The target is a DUF1905 domain-containing protein from Flavobacteriales: MNLKKRGSIKYEFTTKMWQSSGKGGWYFVSLPHKLAEEIRKNLKSEEEGWGRLKAKAQIGNSEWETAIWFDSKHETYLLPLKAEIRKKEKLETGKDIQTILWI

The starting binder is a nanobody, numbered sequentially along its chain: QVQLQESGGGLVQAGGSLRLSCTTSGFTFDDYEMSWFRQAPGEEREFVGRIQWFMDSTRYADSVKGRFTISRDNAKNTFYLQMNSLKTEDTAVYYCAAAEIDSFDAYWGQGTQVTVSS

Backbone model:
């Protein structure tokens, strides 16, 4: 009956978008540390060594399948924000963005 | 269309070195995590190492830290695994893999055999 189902756990948070200095100039939101600790504690076995977890993300009216990536330097997960979503939702660097993840 | 092909595997004595190549086409590295995995007969596929260009981040499995190094050559569209101080437990088929930053799907090569003899 209670089969463990990935994608059924809902997390909400609000953090600022930032742009990586890495290749590609990707934009991210970081999860709050407490939320990242909870996710890692509950789902640590699902990462398979990749340091990523499957997720569905929602910002405003946009919903999409994606991954979150563990950033060991800052000990949190990063959600990449592709250009299509940033344009559609008019996201701006340094502004708070309310994000919903299903993991 | 994304394609990955490993090469450079072979037979090597313990303590020796080998460099594996992963030739890629159909994408640019900047939007991908590139990884090496390995699988010994009868065992699950094991993470070896990865590099995420978009976060300037590299990670290795504890079993290979200090012995294996990941690098790339953009001009040749090639991703490398330098393996030093090889041990018999490193014997496996080695796979390169690529995962796009905003997707959970991954692309895999066909694998190259590495055999380390004592």
């Amino acid at each position: 009956m209670n089969l463990k189902k990935r994608g059924s756990i809902k997390y909400e948070f609000t953090t600022k978008m930032w742009q990586s200095s890495g290749k590609g100039g990707w934009y991210f939101v970081s999860l709050p540390h407490k939320l990242a600790e909870e996710i890692r504690k509950n789902l640590k076995s699902e990462e398979e060594g990749w340091g990523r977890l499957k997720a569905k993300a929602q910002i405003g009216n946009s919903e999409w399948e994606t991954a979150i990536w563990f950033d060991s330097k800052h000990e949190t997960y990063l959600l990449p924000l592709k250009a299509e979503i940033r344009k559609k939702e008019k996201l701006e660097t340094g502004k708070d963005i309310q994000t919903i993840l299903w993991i | 269309q994304v394609q990955l092909q490993e090469s450079g595997g072979g037979l090597v004595q313990a303590g020796g070195s080998l460099r594996l190549s992963c030739t890629t086409s159909g994408f640019t590295f900047d939007d991908y995590e590139m990884s090496w995995f390995r699988q010994a007969p009868g065992e699950e596929r094991e993470f070896v190492g990865r590099i995420q260009w978009f976060m300037d981040s590299t990670r290795y499995a504890d079993s290979v830290k200090g012995r294996f190094t990941i690098s790339r050559d953009n001009a040749k569209n090639t991703f490398y695994l330098q393996m030093n101080s090889l041990k018999t437990e490193d014997t496996a088929v080695y796979y390169c893999a690529a995962a796009e930053i905003d997707s959970f799907d991954a692309y895999w090569g066909q694998g190259t055999q590495v055999t380390v003899s004592s």

None of these binders has been made or tested, so all structures and binding effects are predictions.

## Met55→Ile and Ile101→Val

Do Met55→Ile and Ile101→Val together do anything to binding? Yes, they are predicted to strengthen it. In the binder's CDR2 loop, Ile55 keeps methionine's contact with target Leu78 and adds target Phe28 and Asp71. In CDR3, Val101 does what isoleucine did, nestling against target Trp26, Phe28 and Pro80 with a backbone hydrogen bond to Trp69. Binder Ala99 also meets target Arg52. The fit may be snugger, though neither edit can take the credit alone. This design becomes the current lead.

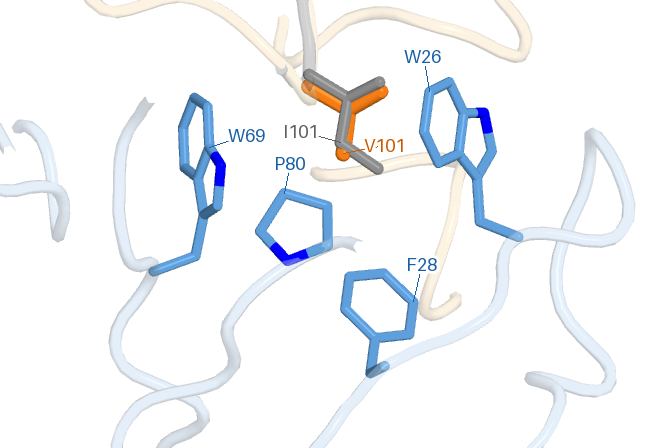
Ile101→Val, with the old side chain in gray, the new one in orange, and target Trp26, Phe28, Trp69 and Pro80 in blue. These views use one predicted model apiece and draw its polar contacts as dashes; the text counts only contacts that most of the models share.

## Asp56→Glu

Is Asp56→Glu harmful or helpful to the complex? Neither; the prediction is roughly neutral. This CDR2 aspartate only grazes target Gly22 and Lys73. The longer glutamate rests against Gly22, but that contact apparently adds little, and the lead keeps aspartate.

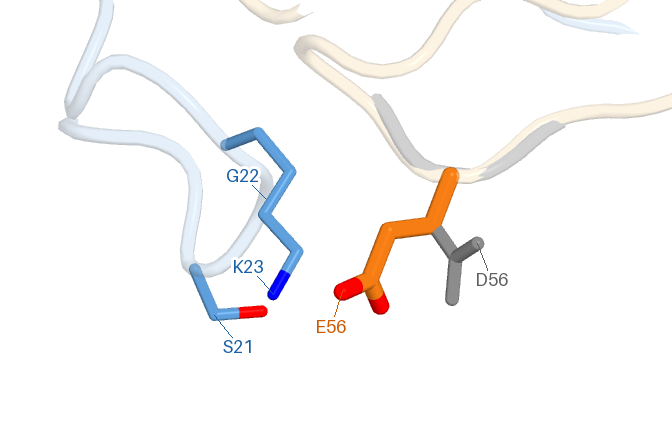
Asp56→Glu beside target Ser21, Gly22 and Lys23.

## Asp30→Glu

Does Asp30→Glu improve binding, or is it a liability? Neither; computed binding stays about the same. In CDR1, both acids lie against target Lys23, and glutamate also reaches Gly24. Either offers a negative charge near the lysine, which may make them interchangeable. The lead is unchanged.

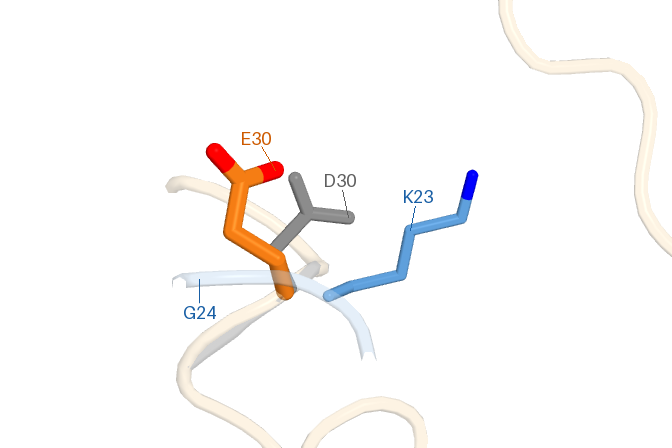
Asp30→Glu with target Lys23 and Gly24.

## Asp105→Glu

Does Asp105→Glu affect binding at all? Not really, according to the prediction. Either side chain at this CDR3 position merely brushes target Arg52. Elsewhere, binder Arg50 loses its packing against target Trp50, and binder Ile55 parts from target Asp71, at no evident cost. Aspartate stays.

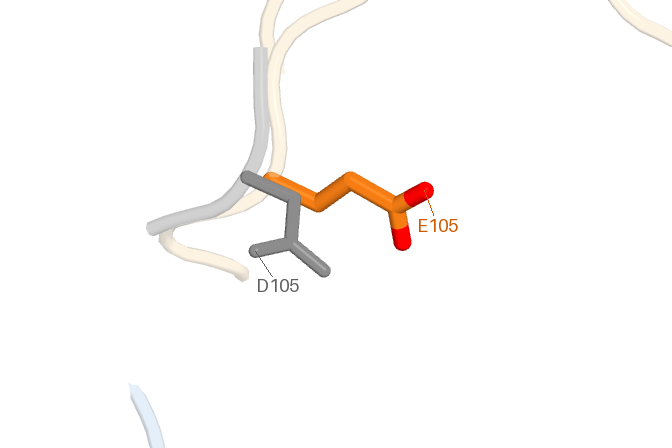
Asp105→Glu, with no target residue near enough to draw.

## Gln52→Arg

Is Gln52→Arg harmful or helpful to the complex? Helpful, in the model. The binder's CDR2 glutamine only skims target Trp50, Gly51, Trp69 and Phe70. Arginine lies against Trp69 and hydrogen-bonds to the backbone of the others. Its long reach and donor-rich tip probably suit these backbone carbonyls, outweighing the loss of binder Arg50's hydrogen bond to target Trp50 and binder Ile55's contact with target Asp71. The edit joins the current lead.

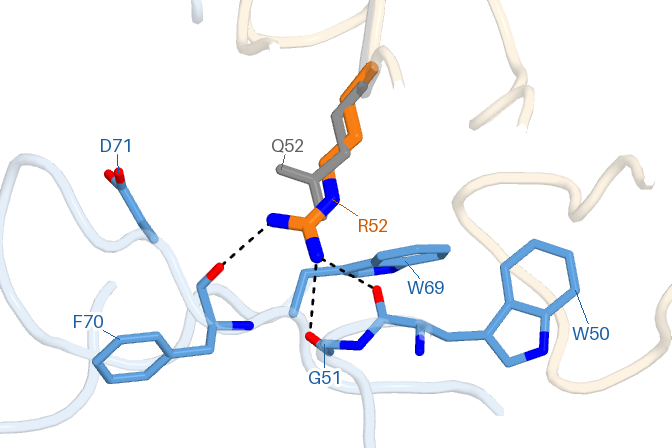
Gln52→Arg among target Trp50, Gly51, Trp69 and Phe70.

## Ile55→Phe

Does Ile55→Phe improve binding, or is it a liability? It's a predicted liability. The ring keeps isoleucine's contacts with target Phe28 and Leu78 and adds Trp69 and Asp71. Binder Arg59 and Phe104 gain contacts too, but binder Phe54 loses target Phe28, and binder Phe37 loses target Trp50. The extra bulk may unsettle residues that were already well seated, so the lead retains isoleucine.

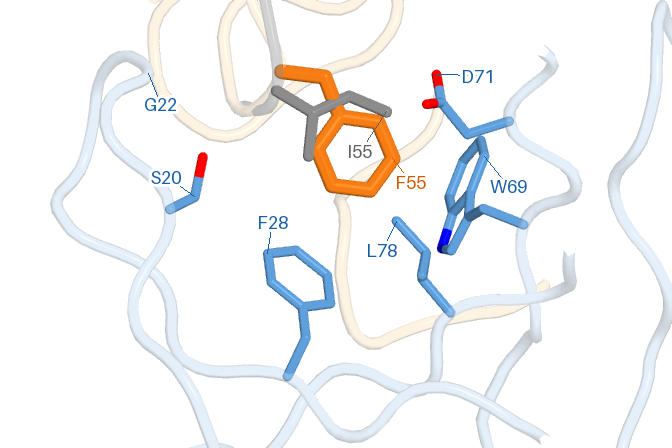
Ile55→Phe with target Phe28, Trp69, Asp71 and Leu78.

## Asp31→Gly and Asp102→Ile

Do Asp31→Gly and Asp102→Ile change binding? Yes, the pair is expected to weaken it. In CDR1, glycine gives up aspartate's hydrogen bond to target Trp26 and scarcely reaches that residue. In CDR3, isoleucine keeps position 102's contact with target Trp26 and adds Pro80 and Lys82. Losing the hydrogen bond could be the cost, as could removing an acid near a lysine; this design cannot separate them. Neither edit is kept.

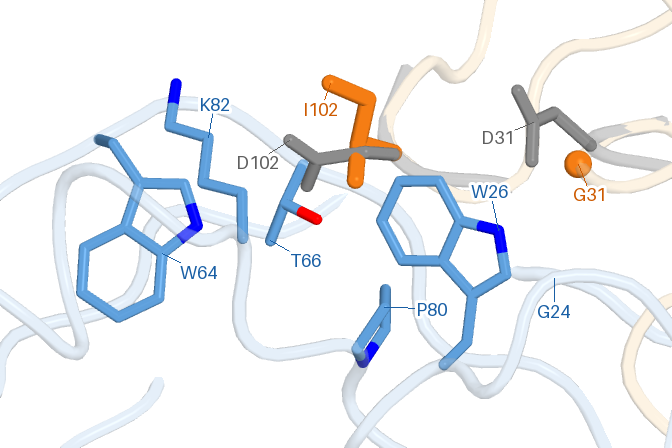
Asp102→Ile and Asp31→Gly with target Trp26, Thr66, Pro80 and Lys82.

## Val101→Asp

Is Val101→Asp harmful or helpful to the complex? It is predicted to be very harmful. Valine sits against target Trp26, Phe28 and Pro80, with a backbone hydrogen bond to Trp69. With aspartate, the binder cannot be placed reliably, so its new contacts are unknown. A likely cause is the price of stripping water from a charge in such nonpolar surroundings. Valine stays.

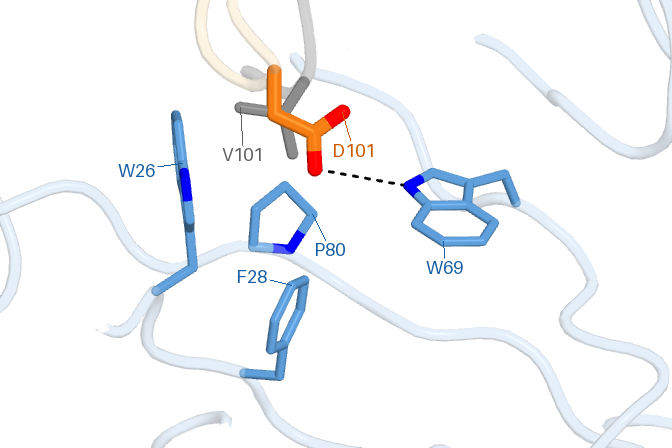
Val101→Asp with target Trp26, Phe28, Trp69 and Pro80.

## Phe54→Met

Does Phe54→Met improve binding, or is it a liability? The model makes it a liability. Methionine preserves this CDR2 position's backbone hydrogen bond to target Ser20 and its contacts with Trp26 and Trp69. However, both it and binder Val101 lose touch with target Phe28. Despite gains elsewhere, a flexible chain seems to fill this aromatic cluster less well than a flat ring. The lead keeps phenylalanine.

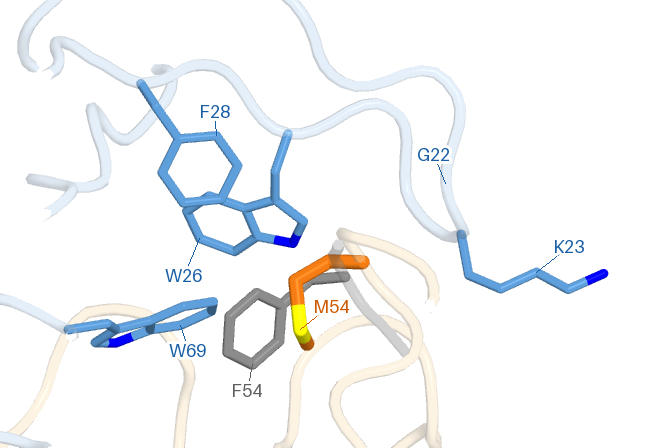
Phe54→Met beside target Trp26, Phe28 and Trp69.

## Asp30→Glu and Arg52→Val

Do Asp30→Glu and Arg52→Val do anything to binding? Yes, they sharply weaken it in the prediction. Binder Glu30 stays against target Lys23, adding contact with Gly24 and a backbone hydrogen bond to Trp26. Valine still touches target Trp69 but forfeits arginine's hydrogen bonds, and nearby binder Trp53, Phe54 and Ile55 all lose interactions. Since Asp30→Glu alone is neutral on an earlier lead, the missing arginine is the likelier cause. Both edits are dropped.

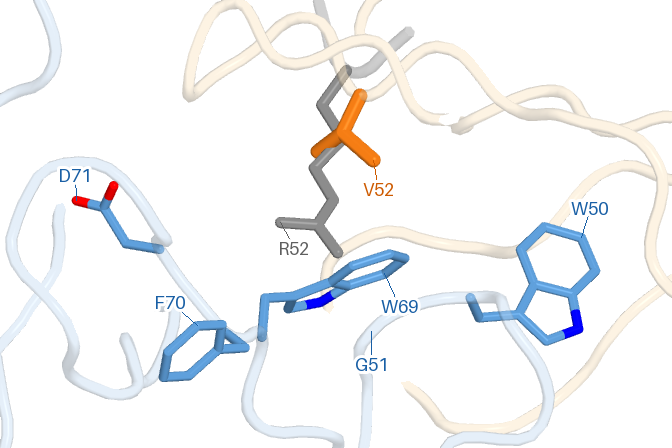
Arg52→Val with target Trp50, Gly51, Trp69 and Phe70.

## Ala98→Pro

Is Ala98→Pro harmful or helpful to the complex? Harmful, and by a wide computed margin. This alanine at the base of CDR3 hardly meets target Trp50, and the proline variant yields no trustworthy binding arrangement, so contacts don't explain the result. Proline restricts the backbone and lacks an amide hydrogen, so it may distort the loop. The lead keeps alanine.

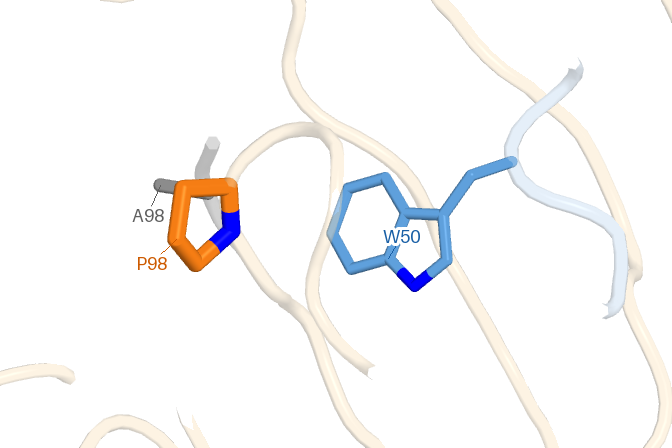
Ala98→Pro near target Trp50, with the variant overlaid on the earlier design's pose.

## Phe104→Tyr

Does Phe104→Tyr improve binding, or is it a liability? Neither; it is predicted to be neutral. Both CDR3 residues lie along target Arg52, Leu53 and Lys54 and make a backbone hydrogen bond to that arginine. The added hydroxyl appears to find no useful partner, and phenylalanine remains.

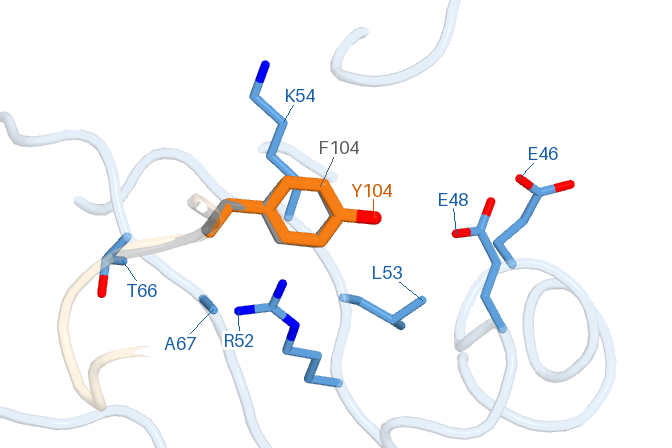
Phe104→Tyr alongside target Arg52, Leu53 and Lys54.

## Glu33→Trp

Does Glu33→Trp make any difference? Yes, it greatly weakens modelled binding. The CDR1 glutamate touches target Trp50 and Trp69, whereas tryptophan holds only Trp50. Binder Val101 also loses target Phe28, although binder Asp30 and Asp102 gain backbone hydrogen bonds. The large ring may be too bulky here, shifting how the loops sit. Glutamate stays.

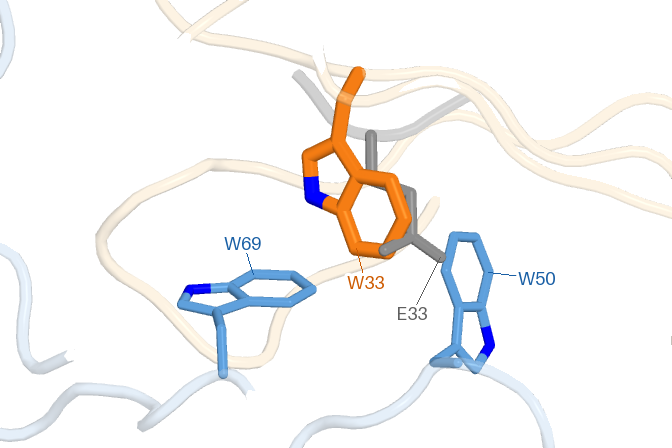
Glu33→Trp with target Trp50 and Trp69.

## Phe54→Gln and Ala97→Phe

Are Phe54→Gln and Ala97→Phe harmful or helpful to the complex? Together they are predicted to be very harmful. Glutamine retains target Trp26 and the backbone hydrogen bond to Ser20 but loses Phe28 and Trp69. In CDR3, Phe97 touches target Trp50, as alanine did. Hydrogen bonds shift too, with binder Asp31 and Phe104 losing theirs while Asp30 and Arg50 gain others. Removing the ring at 54 plausibly hurts, as with methionine, but crowding at 97 may contribute. Neither edit carries forward.

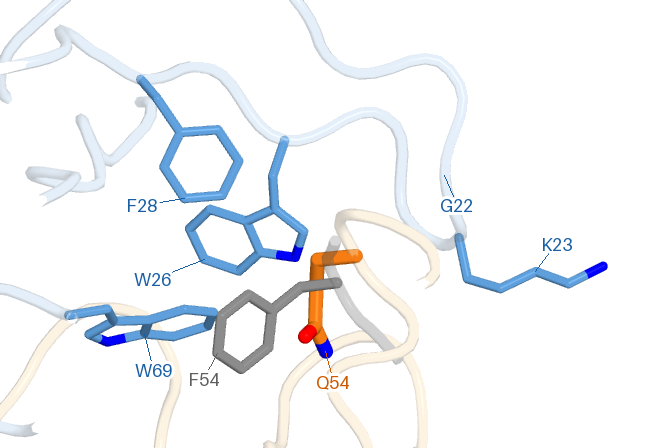
Phe54→Gln with target Trp26, Phe28 and Trp69.

## Arg50→Tyr

Does Arg50→Tyr improve binding, or is it a liability? It improves predicted binding. This CDR2 position trades a hydrogen bond to the backbone of target Gly49 for contact with target Trp50. Binder Arg59 also reaches that tryptophan, and binder Phe104 meets target Glu48. In the binder's framework, Phe37 moves from target Trp50 to Gly49, while Phe47 does the reverse. An aromatic neighbor may suit the tryptophan better than arginine does. This design becomes the current lead.

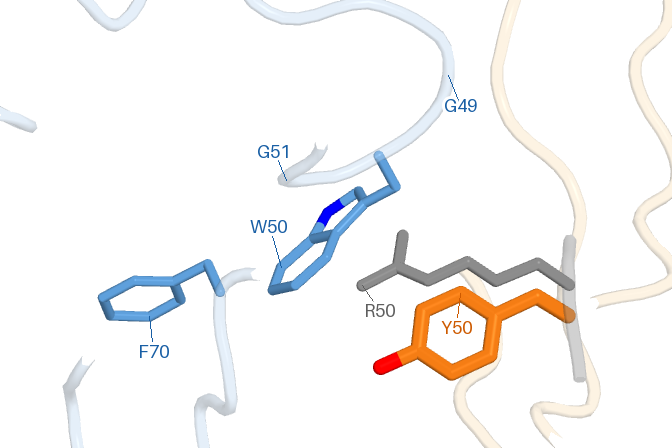
Arg50→Tyr near target Gly49, Trp50, Gly51 and Phe70.

## Arg52→Ser and Phe104→Leu

Do Arg52→Ser and Phe104→Leu alter binding at all? Yes, computed binding is far weaker. Serine makes no lasting contact, giving up arginine's hydrogen bonds to target Trp50 and Phe70 and its packing against Trp69. Leucine holds target Arg52 and Lys54 but loses Glu48 and Leu53. The result echoes the valine design, suggesting that binder position 52 needs reach, though leucine may share the blame. The lead stands.

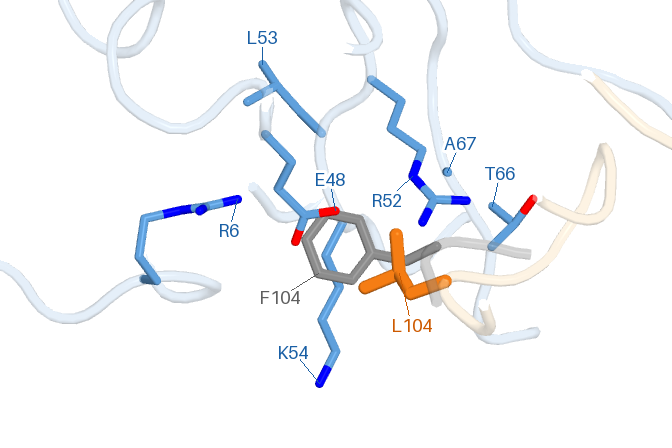
Phe104→Leu with target Glu48, Arg52, Leu53 and Lys54.

## What this target wants

The best design overall carries Arg50→Tyr, Gln52→Arg, Met55→Ile and Ile101→Val, and is predicted to bind far better than the start, with a confidently modelled interface.

Its sequence is: QVQLQESGGGLVQAGGSLRLSCTTSGFTFDDYEMSWFRQAPGEEREFVGYIRWFIDSTRYADSVKGRFTISRDNAKNTFYLQMNSLKTEDTAVYYCAAAEVDSFDAYWGQGTQVTVSS

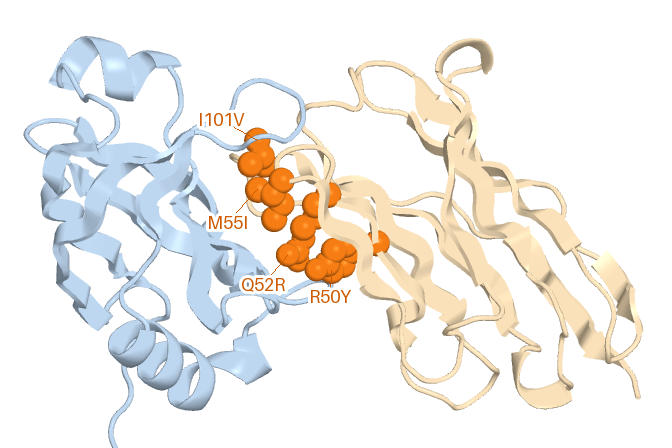
The final complex, with the target in pale blue, the binder in pale orange and side chains that differ from the start as orange spheres.

The predictions favor a binder that covers the target's aromatic residues with well-sized nonpolar side chains. Around target Trp26, Phe28 and Trp69, that means a ring at binder position 54 and compact, branched residues at 55 and 101. Against target Trp50, they prefer tyrosine at binder position 50, while either phenylalanine or tyrosine serves at binder position 104.

The main polar anchor appears to be binder Arg52, which reaches the backbone of target Trp50 and Phe70. The binder's acids support it in the final model: Asp31 hydrogen-bonds to target Trp26, Glu33 forms a salt bridge with target Arg52, and Asp102 pairs with target Lys82.

The predictions argue against short side chains at binder position 52, losing the ring at 54, bulky aromatics at 33 or 55, proline at 98 and a negative charge at 101. Lengthening the binder's acids at 30, 56 or 105 is expected to change little.